Engineer: The target is a DUF4174 domain-containing protein from the bacterium Christiangramia, and the sequence may be just one domain of it. The starting binder is a nanobody, numbered sequentially along its chain.
Target: MKKLLIFVLTLITYSTMTSQSIADFQWKNRLIVVFTDSINSQKFQEQLELFKNEMDGFNDRKLKLIHHLPHKKQIVLPEVSEWQDSSFYKKNKKKKAADFEVILIGLDGGVKLRQYRLVETKEIFDLIDSMPMRQSEIRENN
Starting binder: EVQLVESGGGLVQAGGSLRLSCVASGITSGLLQAAWYRQPPGNERDWVATILWSVPLYADSVKGRFTVSRDNAKNTLYLQMNSLEPEDTATYYCWDFLTKIWGQGTLVTVSS

Predicted starting complex, target first:
């Protein structure tokens, strides 16, 4: 009886793990969302390469990098998730014909930057660090 | 059927090196996004390293000592483990993010 109860609780815990939508990150994380139409996109790889050694800076800013294909997404920094179904692409990629689009979503869920080229770490961090919510975070942590 | 098979585990003295391999079969392009995990005896499975295409990421505990790499032509993921310590003793598993399949594991034992 006790072993069966523990097993059931474990299964319930695992079975309630659901995919997070982009909206679920509001007031928890800032997001960089990179859109392309192919898993093999060279620009996914180049953008990840620019950020890969900045995991402390991502954590400090509550920042996640998300790769988004037309129907699924994956967190790739600071941790790597499984691919999850997501409809965010269709509603939120502005240039459907562009082969690369990147946005920064603030804590409030608003788009703070939209670009069609690779973005540098300094560009993103400087923009985040200029925001009142970020400046408040820095004062609280110091 | 898609299978991942790890190999290269064994007994090694502290300070030694091992190279693990994970071969994907039953698929033409496996391990495009892949990871190594390890499970120490009596403990939970811990993340070790991930490779996304050619971009590697490492847990702090192995950074500088372990190198993950991938050979697309051979459908093979590698883990080069140098400067091994007794706390690296574990069963090592490979994971493929796209097929969502685990290998069966290969045991690494590091003696002091």
């Amino acid at each position: 009886m006790k072993k069966l109860l523990i097993f059931v609780l474990t299964l319930i815990t695992y079975s309630t793990m659901t995919s997070q939508s982009i909206a679920d990150f509001q007031w928890k994380n800032r997001l960089i969302v990179v859109f392309t139409d192919s898993i093999n996109s060279q620009k996914f790889q180049e953008q990840l390469e620019l950020f890969k050694n900045e995991m402390d800076g991502f954590n400090d800013r509550k920042l996640k990098l998300i790769h988004h294909l037309p129907h699924k997404k994956q967190i790739v920094l600071p941790e790597v998730s499984e691919w999850q179904d997501s409809s965010f692409y269709k509603k939120n990629k502005k240039k459907k014909a562009a082969d690369f689009e990147v946005i920064l979503i603030g804590l409030d869920g608003g788009v703070k930057l939209r670009q069609y080229r690779l973005v540098e770490t300094k560009e993103i961090f400087d923009l985040i660090d200029s925001m009142p919510m970020r400046q408040s975070e820095i004062r609280e942590n110091n | 059927e898609v299978q991942l098979v790890e190999s290269g585990g064994g007994l090694v003295q502290a300070g030694g090196s091992l190279r693990l391999s994970c071969v994907a079969s039953g698929i033409t392009s496996g391990l495009l996004q892949a990871a190594w995990y390890r499970q120490p005896p009596g403990n939970e499975r811990d993340w070790v390293a991930t490779i996304l295409w050619s971009v590697p990421l490492y847990a702090d505990s192995v950074k500088g000592r372990f190198t993950v790499s991938r050979d697309n032509a051979k459908n093979t993921l590698y883990l080069q483990m140098n400067s091994l310590e007794p706390e690296d003793t574990a069963t090592y598993y490979c994971w493929d993010f796209l097929t969502k399949i685990w290998g069966q594991g290969t045991l690494v034992t590091v003696s002091s």
Where on the target does the binder sit?

Analyst: On a mixed surface. Helices supply Q45, L48, E49, K52, M55 and D56, strands supply Q74, V76 and L77, and loops supply I39, N40, N53, V80, S81, E82 and W83. Greasy residues therefore sit among polar and charged ones. Structures and effects alike are computed from the modelled interface, not measured by experiment.

Engineer: Start with CDR3, where the binder's F97 lies against the target's V80 and S81. How would binding shift if the binder took on F97Y?

Analyst: It would probably strengthen, so F97Y enters the running best. Y97 keeps both contacts. Nearby, W53 gains N40 but gives up F44 and H67, L52 lets go of V76, and D60 comes near the like-charged D56. The likely benefit is a ring that still covers V80 while adding a polar group beside S81.

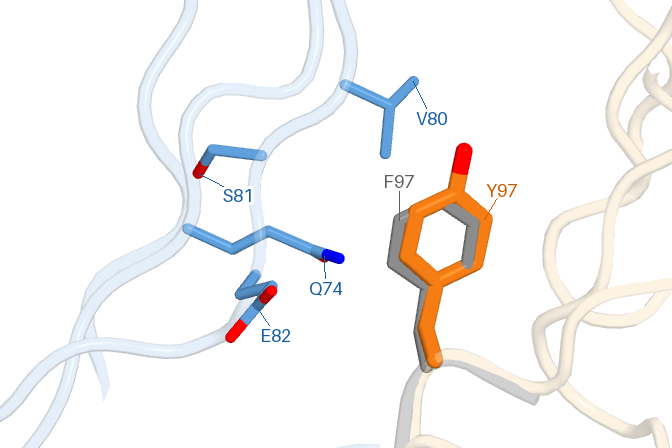
Close-up of F97Y, old side chain gray, new one orange, with target residues Q74, V80, S81 and E82 in blue. Only one of the repeated predictions is pictured each time, with dashes for its possible hydrogen bonds; a bond that most other predictions lack is treated as absent in the text.

Engineer: Next, S54M/V55L/Y97R. In CDR2, S54 only grazes Q45, while V55 rests on Q45, L48 and K52. Y97 covers V80 and S81. Would this step tighten or loosen the grip on the target?

Analyst: Loosen it, by a wide margin in the prediction, so the running best stays. The model no longer places the binder with confidence, and no new contacts can be read. R97 trades an aromatic ring for a charge beside V80, a plausible problem, though the three mutations can't be separated.

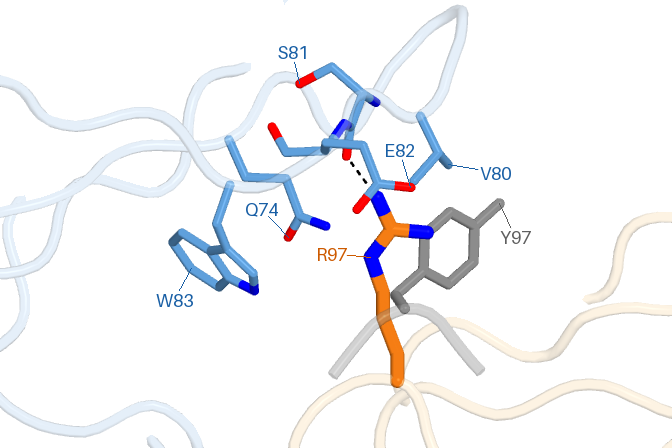
Close-up of Y97R, with target residues Q74, V80, S81, E82 and W83.

Engineer: Now L52M/V55Y/Y97V. L52 packs against L48 and V80, V55 against Q45, L48 and K52, and Y97 against V80 and S81. Is the interaction likely to be reinforced?

Analyst: No, likely undermined, and badly. The running best is kept, because the predicted placement becomes unreliable. One possible reason is size: Y55 is much bulkier than the V55 that sits on L48.

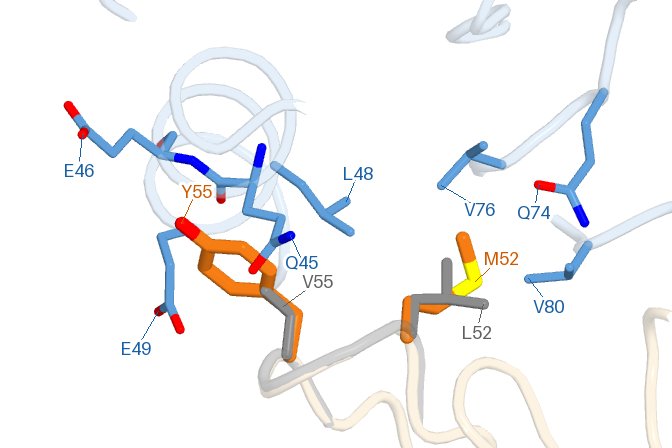
Close-up of V55Y and L52M laid onto the earlier design's pose, with target residues including Q45, L48, V76 and V80.

Engineer: What about Q33T/L98Y/K100V? Q33, in CDR1, hydrogen-bonds to Q74 and W83. In CDR3, L98 lightly touches I39 and W83, and K100 lightly touches E82 and W83. Can you tell me whether this damages the interface?

Analyst: Yes, binding likely suffers, and heavily. The mutations are dropped, and the modelled complex has no dependable arrangement to inspect. T33 is shorter than Q33 and may not reach the same partners, but its share of the loss is unknown.

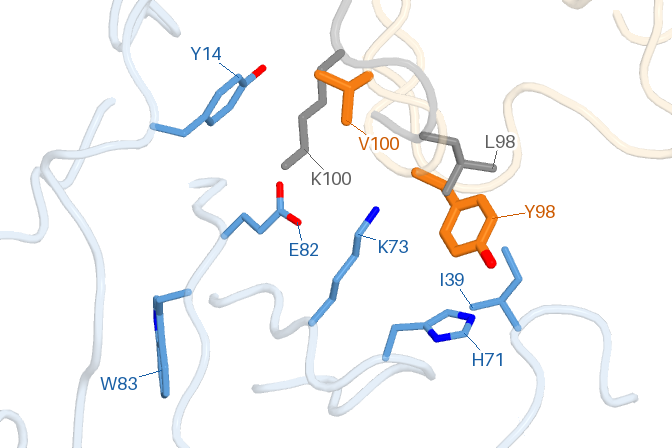
Close-up of L98Y and K100V, with target residues including I39, E82 and W83.

Engineer: Back to CDR2 with L52F/W53N/V55Q. L52 meets L48 and V80, W53 covers I39, N40 and Q45, and V55 meets Q45, L48 and K52. How would binding shift?

Analyst: It would likely weaken a great deal, so the running best is unchanged. The prediction can't settle on a binding arrangement. Q55 puts a polar side chain where a greasy one faced L48, which may contribute.

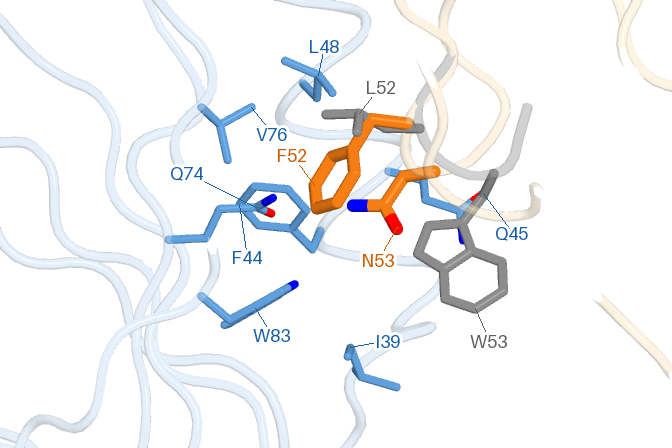
Close-up of W53N and L52F laid onto the earlier design's pose, with target residues including I39, Q45, L48 and V76.

Engineer: A single mutation this time, P56T. P56 is in CDR2 and just brushes K52. Would it tighten or loosen the grip?

Analyst: Loosen it, and strongly, according to the prediction. P56 stays. T56 has no lasting contact with the target. L52 regains V76, and W53 regains F44 and H67 while losing N40. Those shifts don't account for so large a drop.

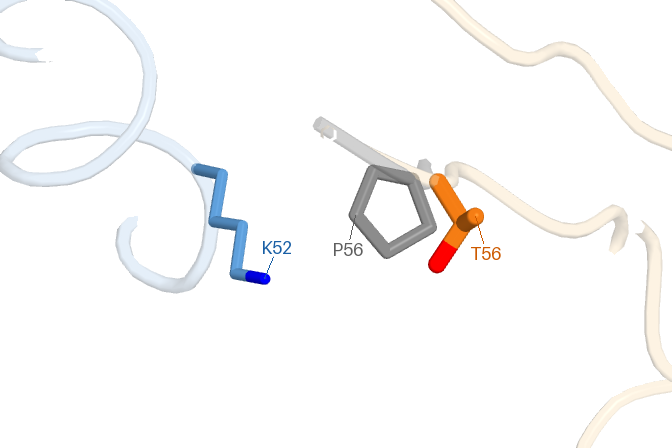
Close-up of P56T, with target residue K52.

Engineer: Then Q33L/W53Y/L98V. Q33 hydrogen-bonds to Q74 and W83, W53 covers I39, N40 and Q45, and L98 lightly touches I39 and W83. Is the interaction likely to be reinforced?

Analyst: No, likely undermined, again severely, and none of the three is carried forward. The binder's position is too uncertain to list contacts. The side chain of L33 can't hydrogen-bond as Q33 does, which is one likely cost among possible others.

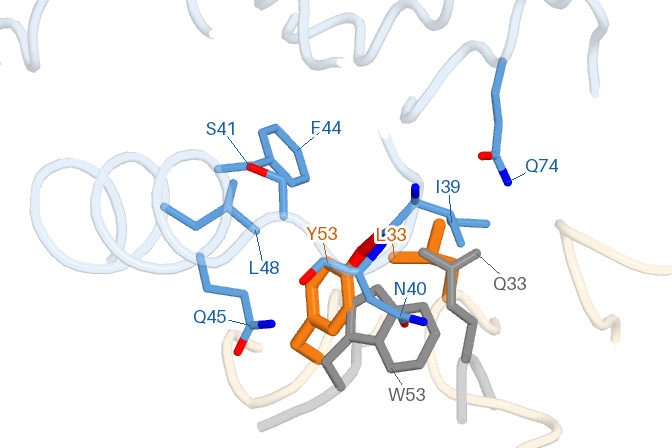
Close-up of W53Y and Q33L, with target residues including I39, N40, Q45 and Q74.

Engineer: Consider L52F/V55H/L57V. L52 packs on L48 and V80, V55 on Q45, L48 and K52, and L57, also in CDR2, on K52 and L77. Does this damage the interface?

Analyst: Yes, binding likely suffers badly, and the running best holds its place. The model loses confidence in how the two proteins meet. V57 is smaller than L57 and offers less greasy surface to L77, though the other two mutations may matter as much.

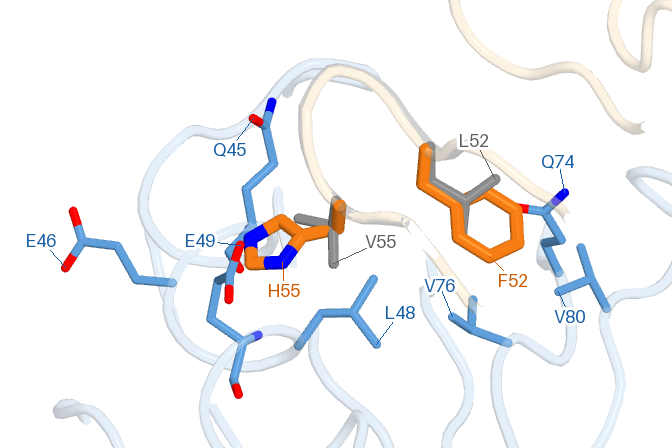
Close-up of V55H and L52F laid onto the earlier design's pose, with target residues including Q45, L48, V76 and V80.

Engineer: How would binding shift with L52N/V55T/Y97I? The old residues are L52 on L48 and V80, V55 on Q45, L48 and K52, and Y97 on V80 and S81.

Analyst: It would likely weaken sharply, so the design reverts to the running best. No trustworthy set of new contacts emerges. N52 would bring a polar group up to greasy L48 and V80, a poor match that may explain part of the loss.

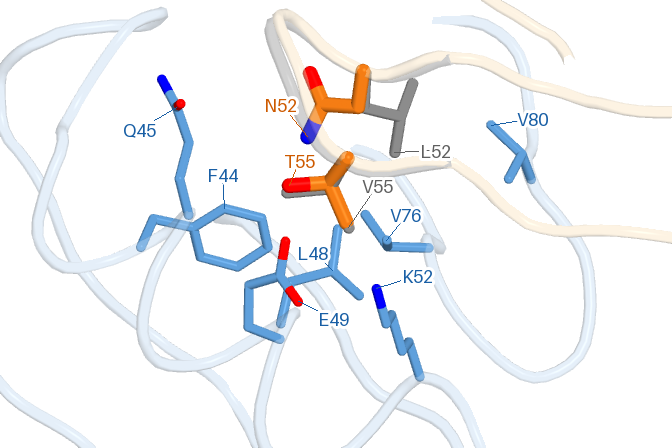
Close-up of L52N and V55T laid onto the earlier design's pose, with target residues including L48, K52, V76 and V80.

Engineer: Would S54R/L98I/K100D tighten or loosen the grip? S54 grazes Q45, L98 lightly touches I39 and W83, and K100 lightly touches E82 and W83.

Analyst: Loosen it, with a large predicted loss, and the running best stands. The placement is again unresolved. D100 replaces a positive charge with a negative one near the target's negative E82, so repulsion is a reasonable suspect.

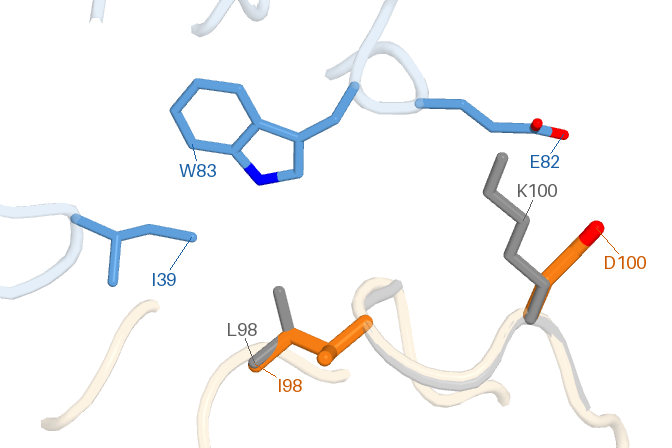
Close-up of K100D and L98I laid onto the earlier design's pose, with target residues I39, E82 and W83.

Engineer: Now T50S/W53T/S54K, all in CDR2. T50 packs on V80, W53 covers I39, N40 and Q45, and S54 grazes Q45. Is the interaction likely to be reinforced?

Analyst: Yes, likely reinforced, and all three mutations join the running best. S50 touches V80 only lightly, T53 keeps just Q45, and K54 still grazes Q45. Elsewhere, Q33 and L98 now pack on I39 and L52 regains V76, while W95 leaves E82. Less bulk at position 53 may let neighbours settle closer, but the step doesn't isolate that effect.

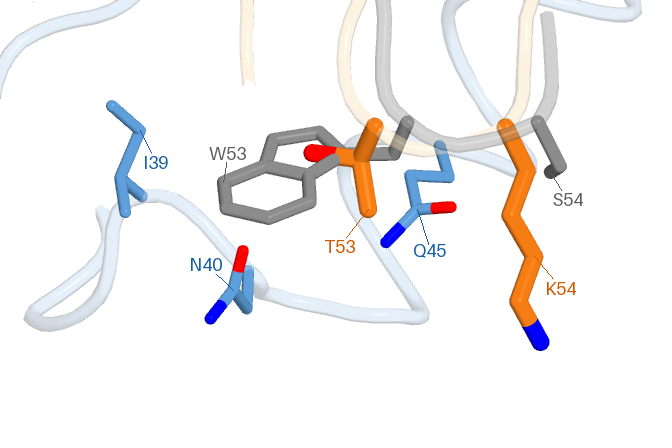
Close-up of W53T and S54K, with target residues I39, N40 and Q45.

Engineer: From there, Q33E/S50T/P56T. Q33 packs on I39 and W83 and hydrogen-bonds to Q74 and W83. S50 grazes V80, and P56 grazes K52. Does this damage the interface?

Analyst: Yes, binding likely suffers, though less drastically than in the steps where the placement falls apart. The running best remains. E33, T50 and T56 all keep the old contacts. L32 even gains I39, and the backbones of K54 and V55 gain hydrogen bonds to Q45. The contacts don't explain the loss.

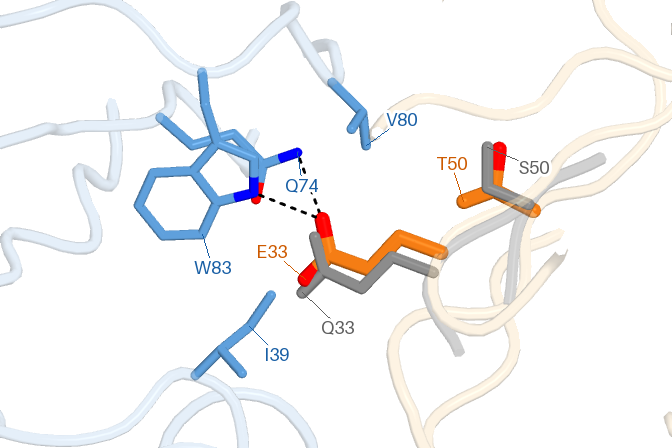
Close-up of Q33E and S50T, with target residues I39, Q74, V80 and W83.

Engineer: How would binding shift with Q33W/T53N/L98I? Q33 has the contacts just described, T53 packs on Q45, and L98 packs on I39 and W83.

Analyst: It would likely weaken greatly, and the mutations are set aside. W33 keeps I39 but loses W83 and both hydrogen bonds. N53 stays on Q45, and I98 only grazes I39. L52 leaves L48, V55 leaves Q45, and K100's side chain loses its hydrogen bond to the backbone of W83, though W95 regains E82. The bulk of W33 may be pushing this region out of place.

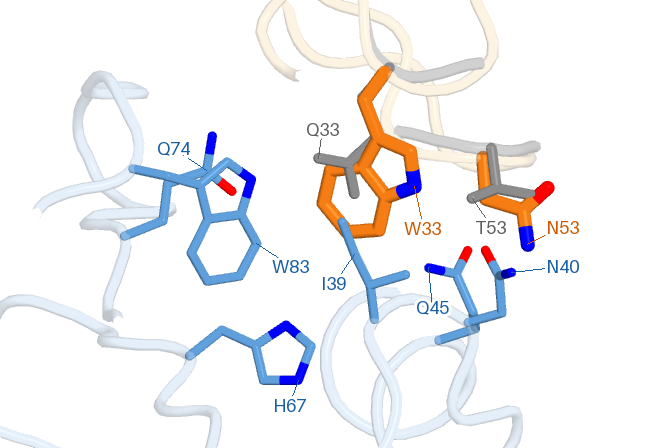
Close-up of Q33W and T53N, with the old binder laid onto the new pose and target residues including I39, Q45, Q74 and W83.

Engineer: Would S50R/L52D/W95Q tighten or loosen the grip? S50 grazes V80, L52 packs on L48, V76 and V80, and W95, in CDR3, lightly touches E82.

Analyst: Loosen it, very markedly in the prediction, so the running best carries on. No stable picture of the complex comes out. D52 would place a charge against three greasy target residues, a likely contributor.

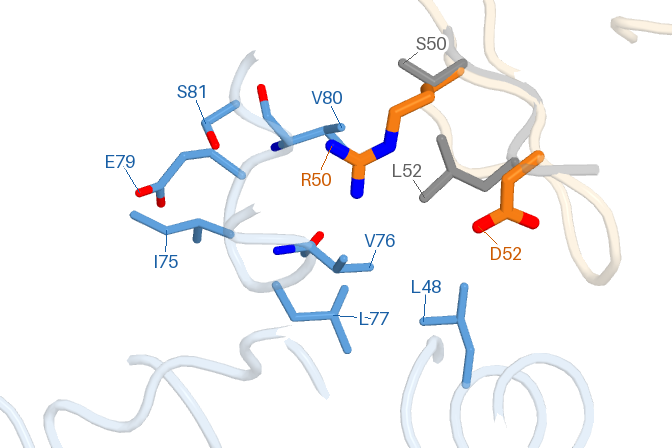
Close-up of L52D and S50R laid onto the earlier design's pose, with target residues including L48, V76, V80 and S81.

Engineer: And S50Y/V55I/L98Y? S50 grazes V80, V55 packs on Q45, L48 and E49, and L98 packs on I39 and W83. Is the interaction likely to be reinforced?

Analyst: No, likely undermined by a large amount, and the running best is retained. The model can't say where the binder rests. Y50 is far larger than S50 and may crowd the contact near V80, but the trio gives no proof of that.

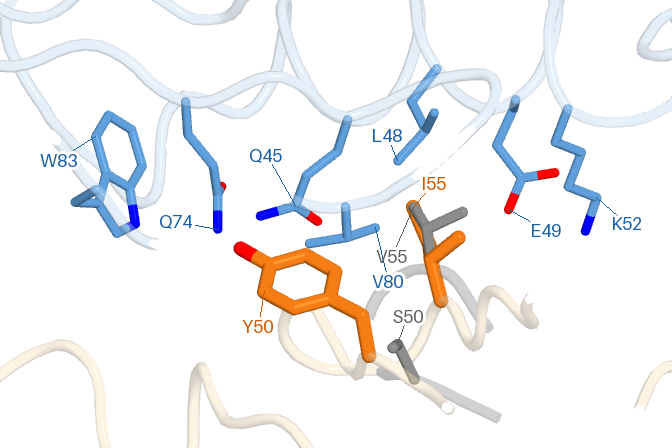
Close-up of V55I and S50Y, with target residues including Q45, L48, V80 and W83.

Engineer: Can you tell me whether L57T/Y97G/L98G damages the interface? L57 packs on K52, M55 and L77, Y97 on V80 and S81, and L98 on I39 and W83.

Analyst: Yes, binding likely suffers severely, and the running best doesn't move. The predicted complex is too uncertain to read. Glycine has no side chain to pack, so G97 and G98 would leave V80, S81, I39 and W83 less covered.

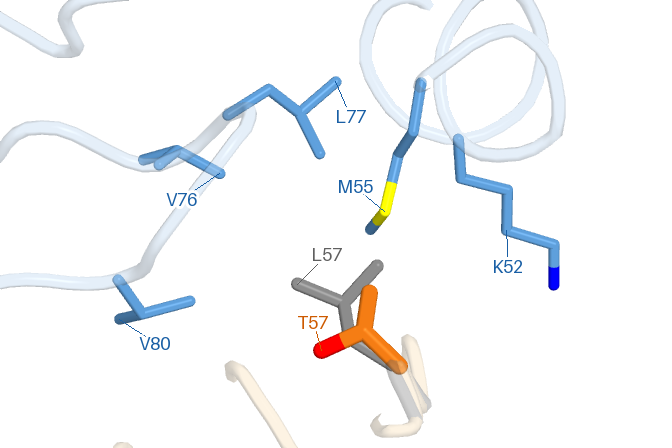
Close-up of L57T laid onto the earlier design's pose, with target residues including K52, M55, L77 and V80.

Engineer: How would binding shift with T53P/L57N/Y97M? T53 packs on Q45, L57 on K52, M55 and L77, and Y97 on V80 and S81.

Analyst: It would likely weaken by a wide margin, so these mutations are not kept. Confidence in the placement disappears. N57 sets a polar group against greasy M55 and L77, and that mismatch may be part of the trouble.

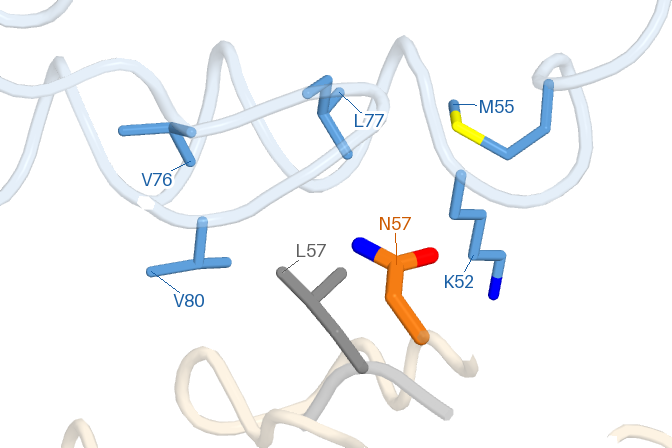
Close-up of L57N, with target residues including K52, M55, L77 and V80.

Engineer: Would T53G/P56T/L98I tighten or loosen the grip? T53 packs on Q45, P56 grazes K52, and L98 packs on I39 and W83.

Analyst: Tighten it, by the prediction, and the three mutations enter the running best. G53 only grazes N40 and Q45. T56 makes a backbone hydrogen bond to K52, and I98 keeps I39 but not W83. L32 gains N40, K54's backbone gains a hydrogen bond to Q45, and L52 loses V76. The new backbone hydrogen bonds may help. P56T alone looks harmful earlier, so its value seems to depend on its surroundings.

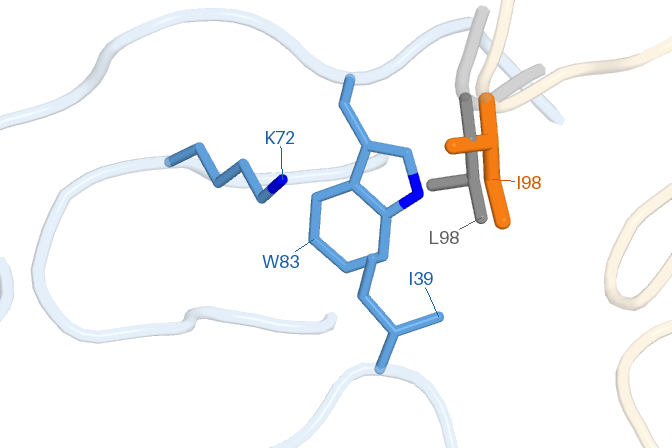
Close-up of L98I, with target residues I39, K72 and W83.

Engineer: Which design is the overall best, then?

Analyst: This one, with a confident modelled interface and far stronger predicted binding than the start.
Best design: EVQLVESGGGLVQAGGSLRLSCVASGITSGLLQAAWYRQPPGNERDWVASILGKVTLYADSVKGRFTVSRDNAKNTLYLQMNSLEPEDTATYYCWDYITKIWGQGTLVTVSS

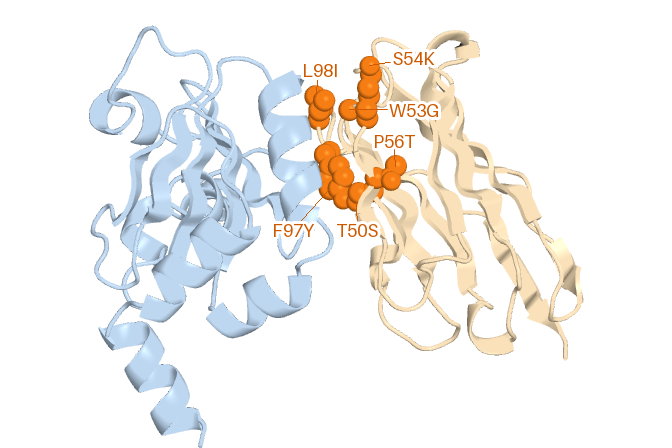
The whole final complex, target pale blue and binder pale orange, with side chains that differ from the start as orange spheres.

Engineer: What does this target want from a binder?

Analyst: The predictions favor greasy side chains at the centre of CDR2. L52 serves V80, V55 serves Q45 and L48, and L57 serves K52 and M55. Every replacement tried at these positions comes with a large predicted loss, whether polar, charged or merely a different greasy shape. All arrive in combinations, though, so no single swap is proven guilty.

At position 97, they favor an aromatic ring with a polar group, Y97, against V80 and S81. F97Y is the clearest lesson, because it is tested alone. At position 33, they favor Q33, which packs on I39 and W83 and hydrogen-bonds to Q74 and W83. E33 keeps those contacts yet still appears in a weaker design, so contacts aren't the whole story.

K100 suits its place too, with a positive charge near E82 and a side-chain hydrogen bond to the backbone of W83. Position 98 takes a medium-sized greasy residue, L or I, to meet I39, but I98 succeeds only in one setting.

Positions 50, 53 and 54 carry little side-chain contact. Small residues at 50 and 53, with K54, appear in the better designs, but always as part of a group. T56 is favored only alongside G53 and I98.

What to avoid is polarity or charge facing L48 and V80, negative charge near E82, and heavy bulk at positions 33 or 50. One weak spot remains in the best design: D60 still sits near the like-charged D56, and no step tests a change there.